# Mutating a minibinder against a polymerase nucleotidyl transferase domain

The surface that the binder covers combines a helix with exposed hydrophobic side chains, neighbouring strands bearing aromatic and acidic residues, and the loops around them. It belongs to a polymerase nucleotidyl transferase domain-containing protein from Bacteroidota.

Target sequence: MDKSEALRISKGYLQRVRNSDLEFSEAWLFGSFAKGNQHDNSDIDLAIVLNSNTNHTFETEVKLMVIRKGEETIIEPHAFTKEEFDFRVPIVGQILKYGIKIEI

Starting minibinder, 84 residues: QRPLTKHEQAAEASGIRPEDVDRHLRNYRRSLRRTGYLSGEQLIGIAVLRRLFRMPVRVLAEKLEISERQVRRLLAEAERRFGV

The two are predicted to dock like this:
């Protein structure tokens, strides 16, 4: 699996997330697929920045987990509120530096 | 129709089963090594391993290759943020 296929799978998943009434403003592919150093067993690391009126709750995490189907089960979703999506948080700094913003 | 606890709901939703525990621990360890960060799903997963599967803190620390203090910090964060 390469970056293009990871993006295709991620877009399908994100469309389903949007159809489930979970509102997000941004999504980013990051990790090994964004850097191009993935292995056969690499997860798809996907950052999801929730809309300002969407809380980052237990119910949000459950929804993101149960929506994955088929080849999407290799997606590891990383939800953030807009407040949490701050470059001073080390993982967010890496997403902003090496990640690929996904247009939906 | 007994309501599931949050830990039971999380285990069901994520597919965390006893036979999969080592795979999940390896994934959590990889995330911690790579970024020092666990996603909300991963924090909830650690709480499931501790509270539902009754894995001792020392075993979590060993498998994740972090201190017991750091495991307790992660568990406290999961409880604070998600109630688990």
């Amino acid at each position: 699996m390469d970056k293009s296929e990871a993006l295709r799978i991620s877009k399908g998943y994100l469309q389903r997330v949007r159809n489930s009434d979970l509102e997000f403003s941004e999504a980013w592919l990051f990790g090994s697929f964004a850097k191009g150093n993935q292995h056969d067993n690499s997860d798809i690391d996907l950052a999801i920045v929730l809309n300002s009126n969407t809380n980052h709750t237990f119910e949000t995490e459950v929804k993101l987990m149960v929506i994955r189907k088929g080849e999407e089960t290799i997606i590891e979703p990383h939800a953030f509120t807009k407040e949490e999506f701050d470059f001073r948080v080390p993982i967010v700094g890496q997403i902003l530096k090496y990640g690929i913003k996904i247009e939906i | 129709q007994r309501p599931l606890t949050k830990h039971e709901q999380a285990a069901e939703a994520s597919g965390i089963r006893p036979e999969d525990v080592d795979r999940h621990l390896r994934n959590y360890r990889r995330s911690l090594r790579r970024t020092g960060y666990l996603s909300g799903e991963q924090l909830i997963g650690i709480a499931v391993l501790r509270r539902l599967f009754r894995m001792p803190v020392r075993v979590l620390a060993e498998k994740l290759e972090i201190s017991e203090r750091q495991v307790r910090r992660l568990l406290a964060e999961a409880e604070r943020r998600f109630g688990v």

All structures and binding outcomes here are computed predictions, not measurements.

At the start, binder K6, Q9, A10, I44, F82 and V84 gather around target F58. Binder T35 and Y37 rest on target I91, while binder R34, E41 and R81 form salt bridges with target D45, R68 and E84, respectively. Each variant is built on and compared with the baseline, the best design so far.

## T35→I + F82→V

In this model, T35→I + F82→V appears to weaken binding. In the baseline, T35 in binder helix 2 touches target I91, and F82 in binder helix 5 lies against target H56, T57, F58 and E61. The variant has no reliable placement on the target. Losing the broad ring is a plausible cause, but the pair does not separate the two effects.

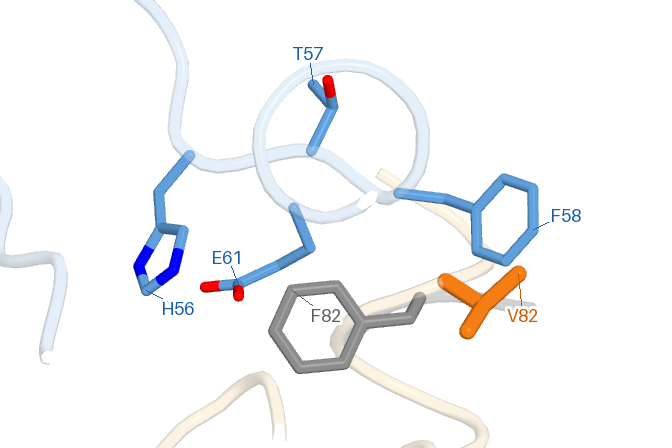
F82→V overlaid on the baseline pose, with the old side chain gray, the new one orange, and target H56, T57, F58 and E61 blue. Dashes in these pictures mark polar contacts in a single prediction; the discussion ignores those that don't recur across predictions.

## G40→N

Predicted affinity goes down with G40→N. G40, in binder helix 3, only grazes target E61, and the variant cannot be placed with confidence. Glycine's side chain is a single hydrogen, so asparagine may need room that this spot lacks.

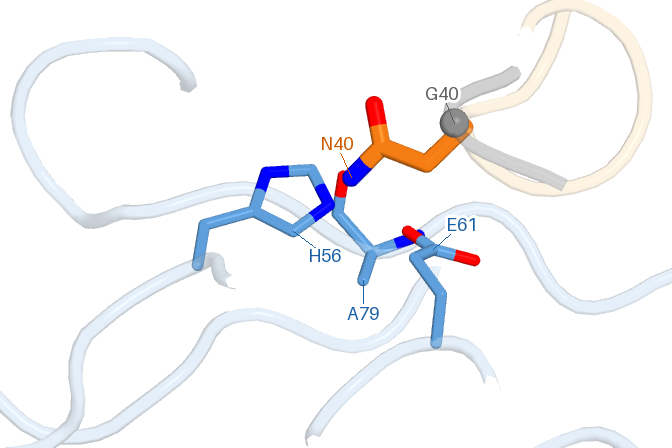
G40→N overlaid on the baseline pose, near target H56, E61 and A79.

## A10→Q + G40→N

The affinity of A10→Q + G40→N is estimated to be lower than the baseline's. A10, in binder helix 1, originally sits against target F58; the variant's contacts are uncertain. Since G40→N is unfavorable alone, this result says little about glutamine at position 10.

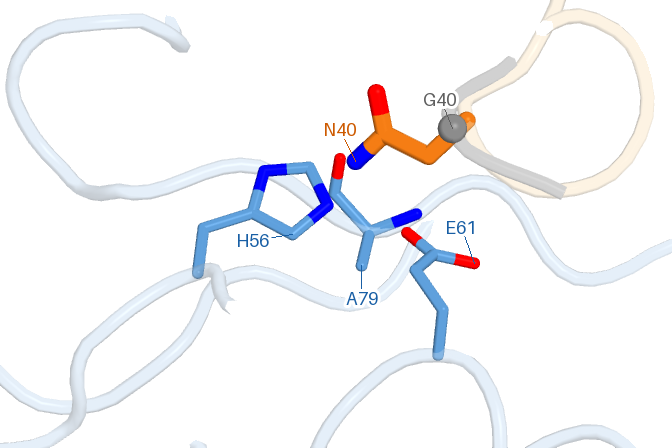
G40→N from the double variant, overlaid on the baseline pose beside target H56, E61 and A79.

## A13→S

The A13→S variant is dropped, as it is predicted to bind less well. A13, in binder helix 1, brushes target V62, M65 and V66, and no dependable pose emerges with serine. A hydroxyl may be poorly suited to these nonpolar neighbours, and serine also supports a helix less well than alanine.

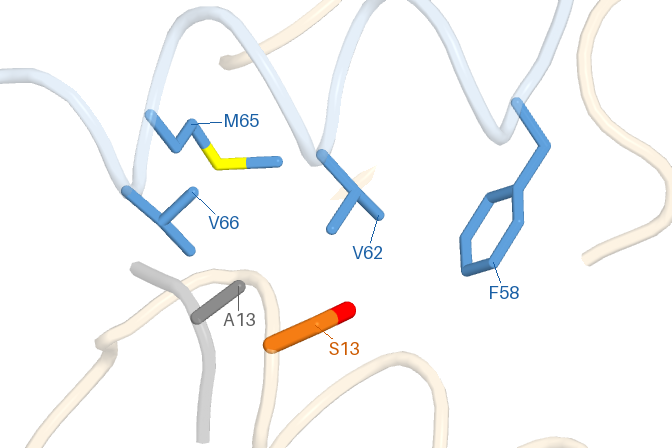
A13→S overlaid on the baseline pose, with target F58, V62, M65 and V66.

## G40→R

As modelled, G40→R leaves the binder worse at binding the target. Glycine's glancing contact with target E61 gives way to an uncertain arrangement. Arginine could in principle pair with that glutamate, but the losses with both asparagine and arginine suggest that space matters more here than charge.

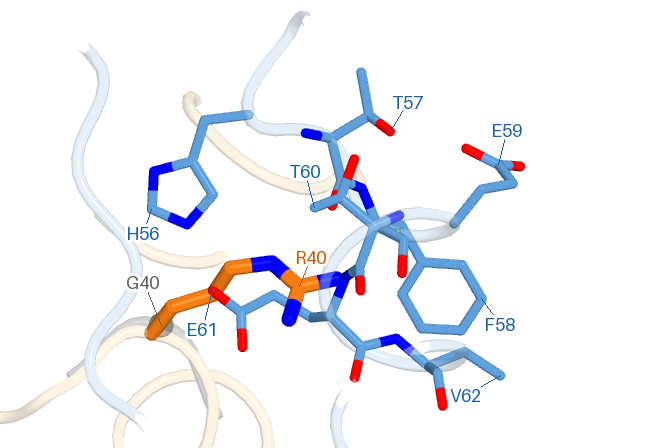
G40→R overlaid on the baseline pose, alongside target H56 through V62.

## A13→I

For A13→I, computed affinity falls. Isoleucine offers more hydrophobic surface to target V62, M65 and V66, which alanine only skims, yet the complex is no longer well defined. Polarity alone therefore cannot explain this position. Alanine's compactness and preference for helices may both count.

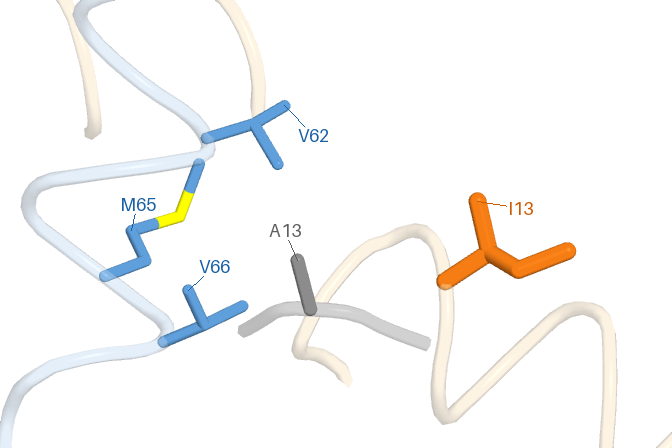
A13→I overlaid on the baseline pose, facing target V62, M65 and V66.

## S31→F

The S31→F variant has a higher estimated affinity than the baseline. S31, in binder helix 2, has no consistent partner, whereas phenylalanine reaches target F30 and H78. Elsewhere, binder A13 settles against target M65. The gain probably comes from burying a ring against two aromatic side chains that serine is too short to cover. S31→F is carried forward.

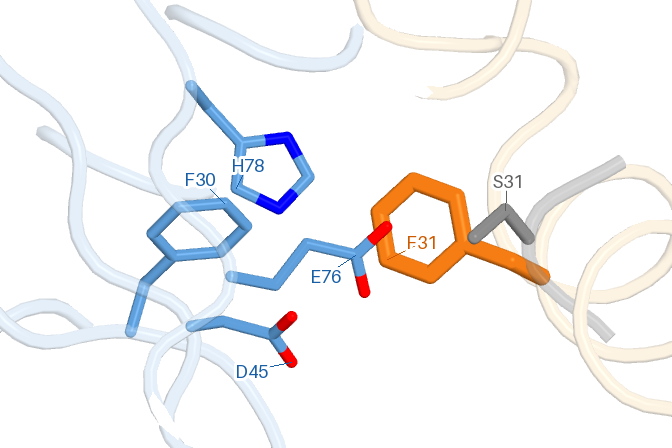
S31→F with target F30, D45, E76 and H78.

## A13→V + E41→V

A13→V + E41→V is discarded, with much weaker predicted binding. In the baseline, binder A13 and E41 both touch target M65. E41, in helix 3, also makes a backbone hydrogen bond to target E61 and a salt bridge to target R68, though it lies near the like charge of target E76. The variant finds no convincing pose. Two β-branched valines may strain the helices or fit poorly, but neither can be singled out.

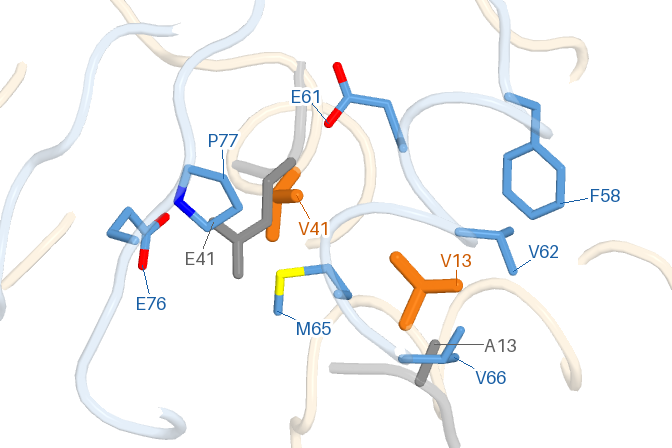
A13→V + E41→V, with target residues including E61, V62, M65 and E76.

## F82→L

In this model, F82→L appears to weaken binding greatly. The binder adopts a different pose, in which leucine meets target F58 and V62 and gives up the ring's contacts with target H56, T57 and E61. Hydrophobicity alone seems insufficient: the flat ring may help set the binder's orientation.

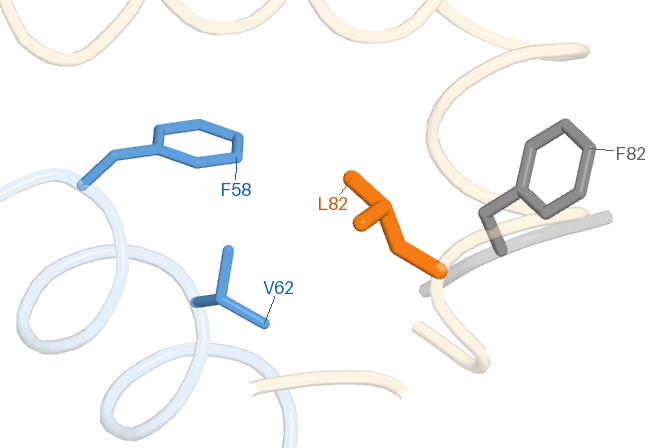
F82→L near target F58 and V62, with the old binder overlaid on the new pose.

## K6→L

Predicted affinity drops sharply with K6→L. K6, in binder helix 1, leans on target F58, as lysine's long hydrocarbon stem allows. With leucine the binder has no trustworthy placement, and the contacts do not explain so large a loss.

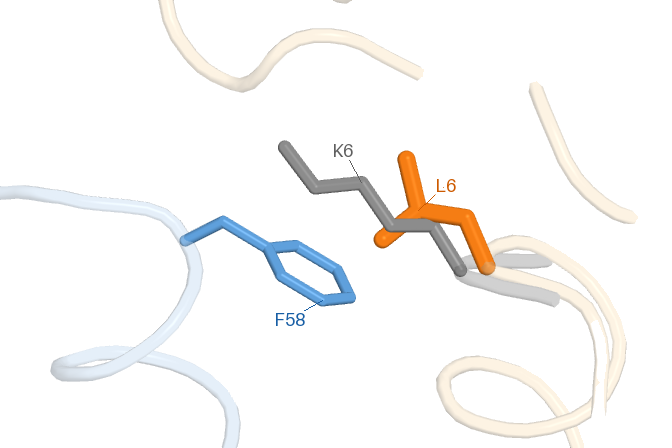
K6→L beside target F58.

## F31→L

The affinity of F31→L is estimated to be far below the baseline's. Binder F31 lies against target F30 and H78, while the leucine variant cannot be positioned reliably. Leucine stays nonpolar but lacks a flat face, which suggests that shape matters on this patch.

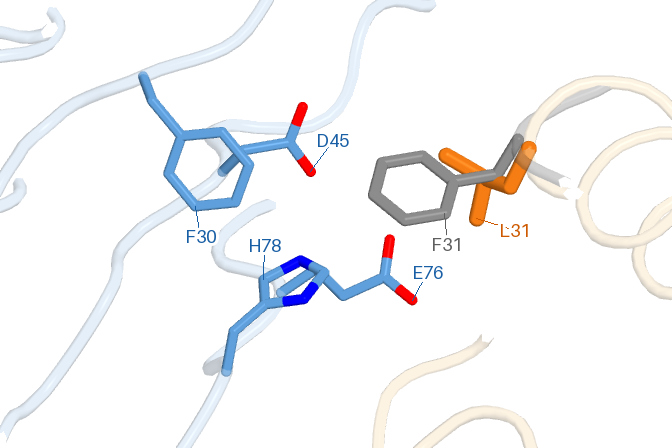
F31→L overlaid on the baseline pose, with target F30, D45, E76 and H78.

## F31→H

F31→H is set aside, since it is expected to bind far less well. The packing against target F30 and H78 gives way to a poorly defined complex. Histidine keeps a ring, but a smaller and more polar one. Taken with leucine, it suggests that the site wants both aromatic shape and hydrophobic surface.

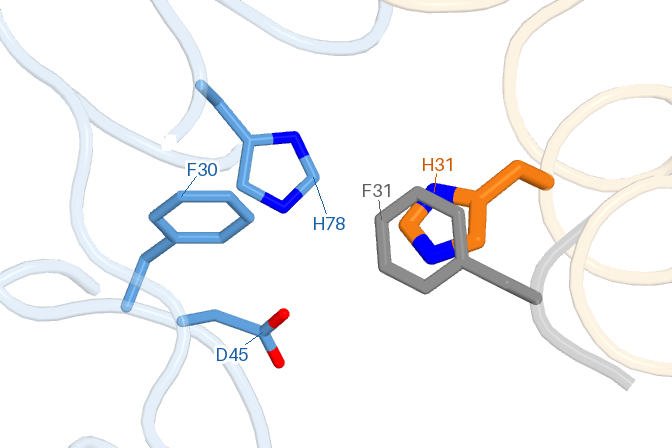
F31→H with target F30, D45 and H78.

## F82→V

As modelled, F82→V leaves the binder much worse at binding. No secure pose replaces the one in which the ring spans target H56, T57, F58 and E61, and valine is probably too short to cover that stretch. On this baseline, the mutation is damaging without T35→I.

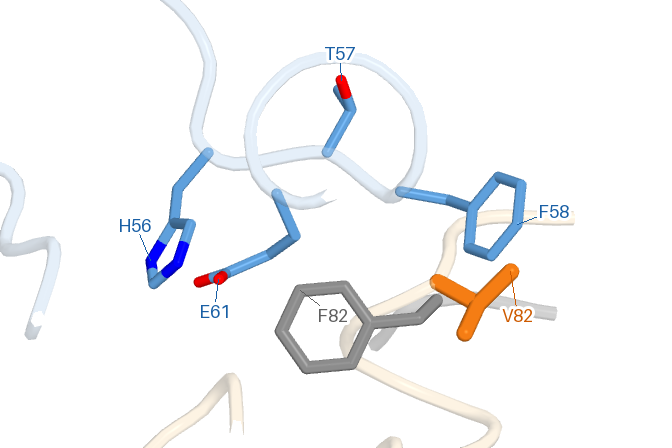
F82→V overlaid on the baseline pose, against target H56, T57, F58 and E61.

## F82→D

With F82→D, computed affinity falls steeply. The binder's position becomes uncertain here too. Aspartate removes the ring from target F58 and would bring a negative charge near target E61, so repulsion may add to the lost packing.

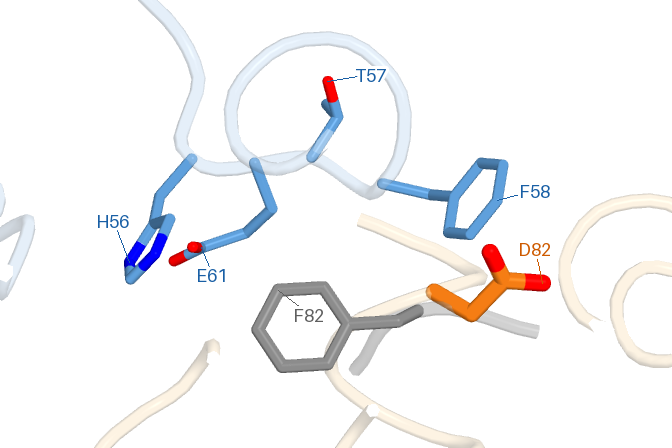
F82→D overlaid on the baseline pose, against target H56, T57, F58 and E61.

## E41→Y

The E41→Y variant's estimated affinity is far higher than the baseline's. Tyrosine keeps the backbone hydrogen bond to target E61 and the contact with target M65. It gives up the salt bridge to target R68 but now lies against target E76 and P77. Elsewhere, binder N27 gains a hydrogen bond to target D43.

Broader packing and the removal of a negative charge beside target E76 probably outweigh the lost ion pair. A salt bridge has to be judged together with its neighbours. E41→Y joins S31→F in the baseline.

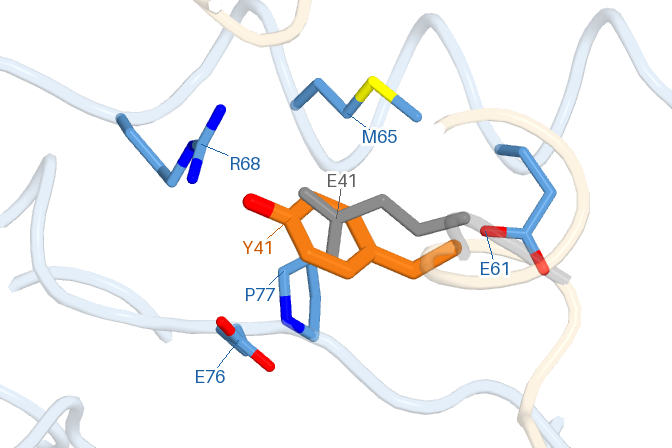
E41→Y with target E61, M65, R68, E76 and P77.

## K6→L

K6→L is dropped on this baseline too, as predicted binding is weaker. This time the pose is interpretable: leucine touches target F58 as lysine does, but binder A13 loses contact with target M65. A small shift of helix 1 may be responsible, although the contact at position 6 itself offers no explanation.

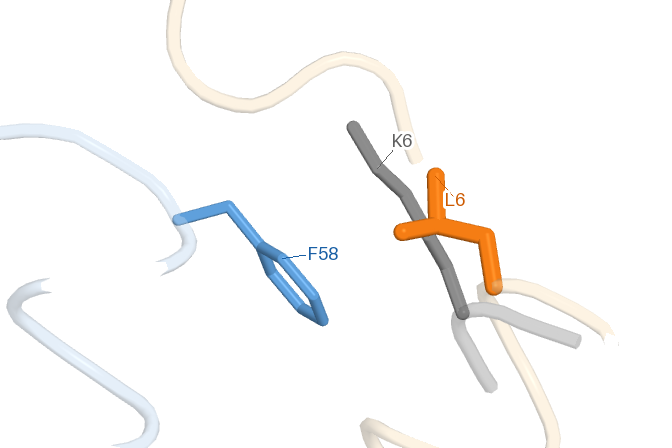
K6→L next to target F58.

## A13→V + F82→G

In this model, A13→V + F82→G appears to impair binding severely. In the baseline, binder A13 touches target M65 and makes a backbone hydrogen bond to target R68, while binder F82 covers target H56, T57, F58 and E61. The variant has no credible placement. Removing the ring fits the other losses at position 82, but valine's share remains unknown.

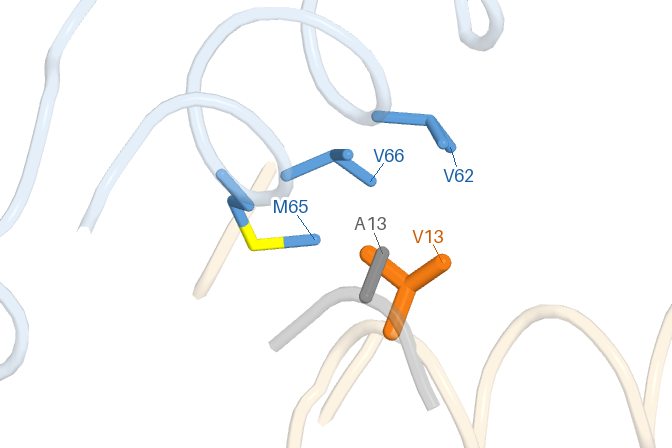
A13→V from the double variant, with target V62, M65 and V66.

## Q9→L + S14→F

Predicted affinity goes up with Q9→L + S14→F. Both positions lie in binder helix 1. Leucine keeps glutamine's contact with target F58. At position 14, a backbone hydrogen bond to target R68 is replaced by packing against target E61, V62 and M65, while binder A13 loses its hold on that methionine.

Fuller nonpolar coverage of the target helix is a likely reason for the gain, though neither mutation is tested alone. Both enter the baseline.

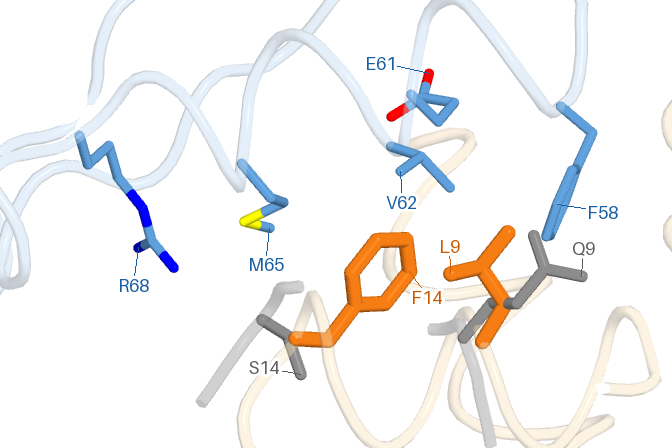
Q9→L + S14→F with target F58, E61, V62, M65 and R68.

## F31→Q

The affinity of F31→Q is estimated to be much lower than the baseline's. Where phenylalanine presses on target F30 and H78, glutamine only brushes target H78 and I91. Target H78 also loses its hydrogen bond with binder S39 and its packing with binder Y41. The ring thus seems to steady its neighbours' contacts as well as making its own, and F31 stays.

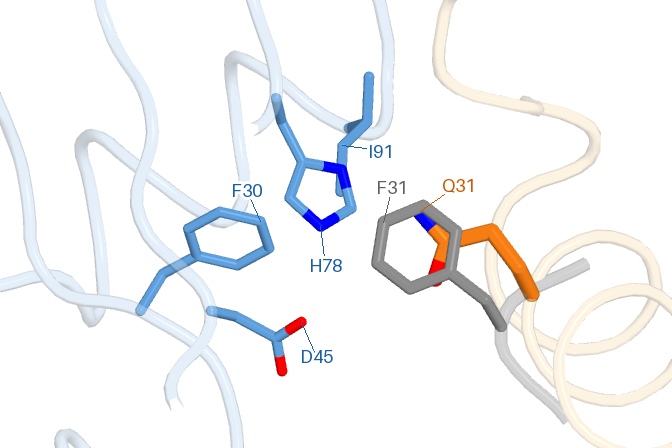
F31→Q with target F30, D45, H78 and I91.

## Q9→L + S14→F + S31→F + E41→Y

The best design overall carries these four mutations. It is predicted to bind far better than the starting design, and its interface is modelled with confidence.

Final sequence: QRPLTKHELAAEAFGIRPEDVDRHLRNYRRFLRRTGYLSGYQLIGIAVLRRLFRMPVRVLAEKLEISERQVRRLLAEAERRFGV

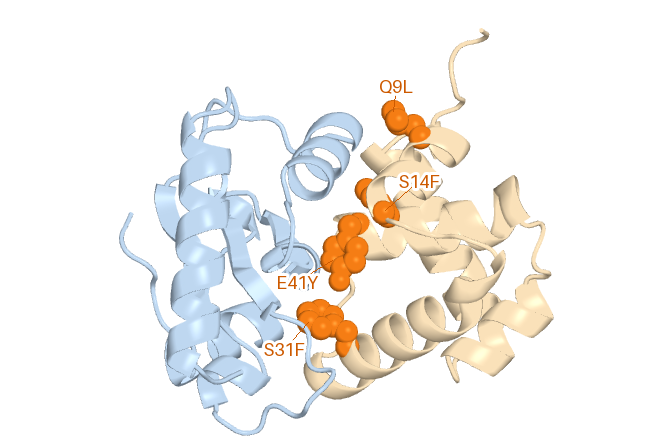
The whole final complex, with the target pale blue, the binder pale orange and the side chains that differ from the start as orange spheres.

## What this target wants from a binder

The predictions favor broad nonpolar coverage of the target helix. Target F58 is surrounded by binder K6, L9, A10, I44, F82 and V84, and binder F14 extends that coverage to target V62 and M65. Phenylalanine is preferred at binder position 82 over every replacement tried, and lysine over leucine at position 6.

Toward the strands, they favor large aromatic side chains: binder F31 against target F30 and H78, and the uncharged binder Y41 linking target M65 to E76, P77 and H78, with a hydrogen bond to target E76. Binder S39 hydrogen-bonds to target H78, binder T35 and Y37 cover target I91, and binder R81 pairs with target E84, although no variant isolates these supporting contacts.

On the binder, the predictions argue against replacing the rings at positions 31 and 82 with aliphatic or polar side chains, adding bulk at G40, exchanging A13 for serine or isoleucine, and placing an acid beside target E76. Above all, they favor aromatic rings where the target offers a surface to lie against, and small residues where room appears limited.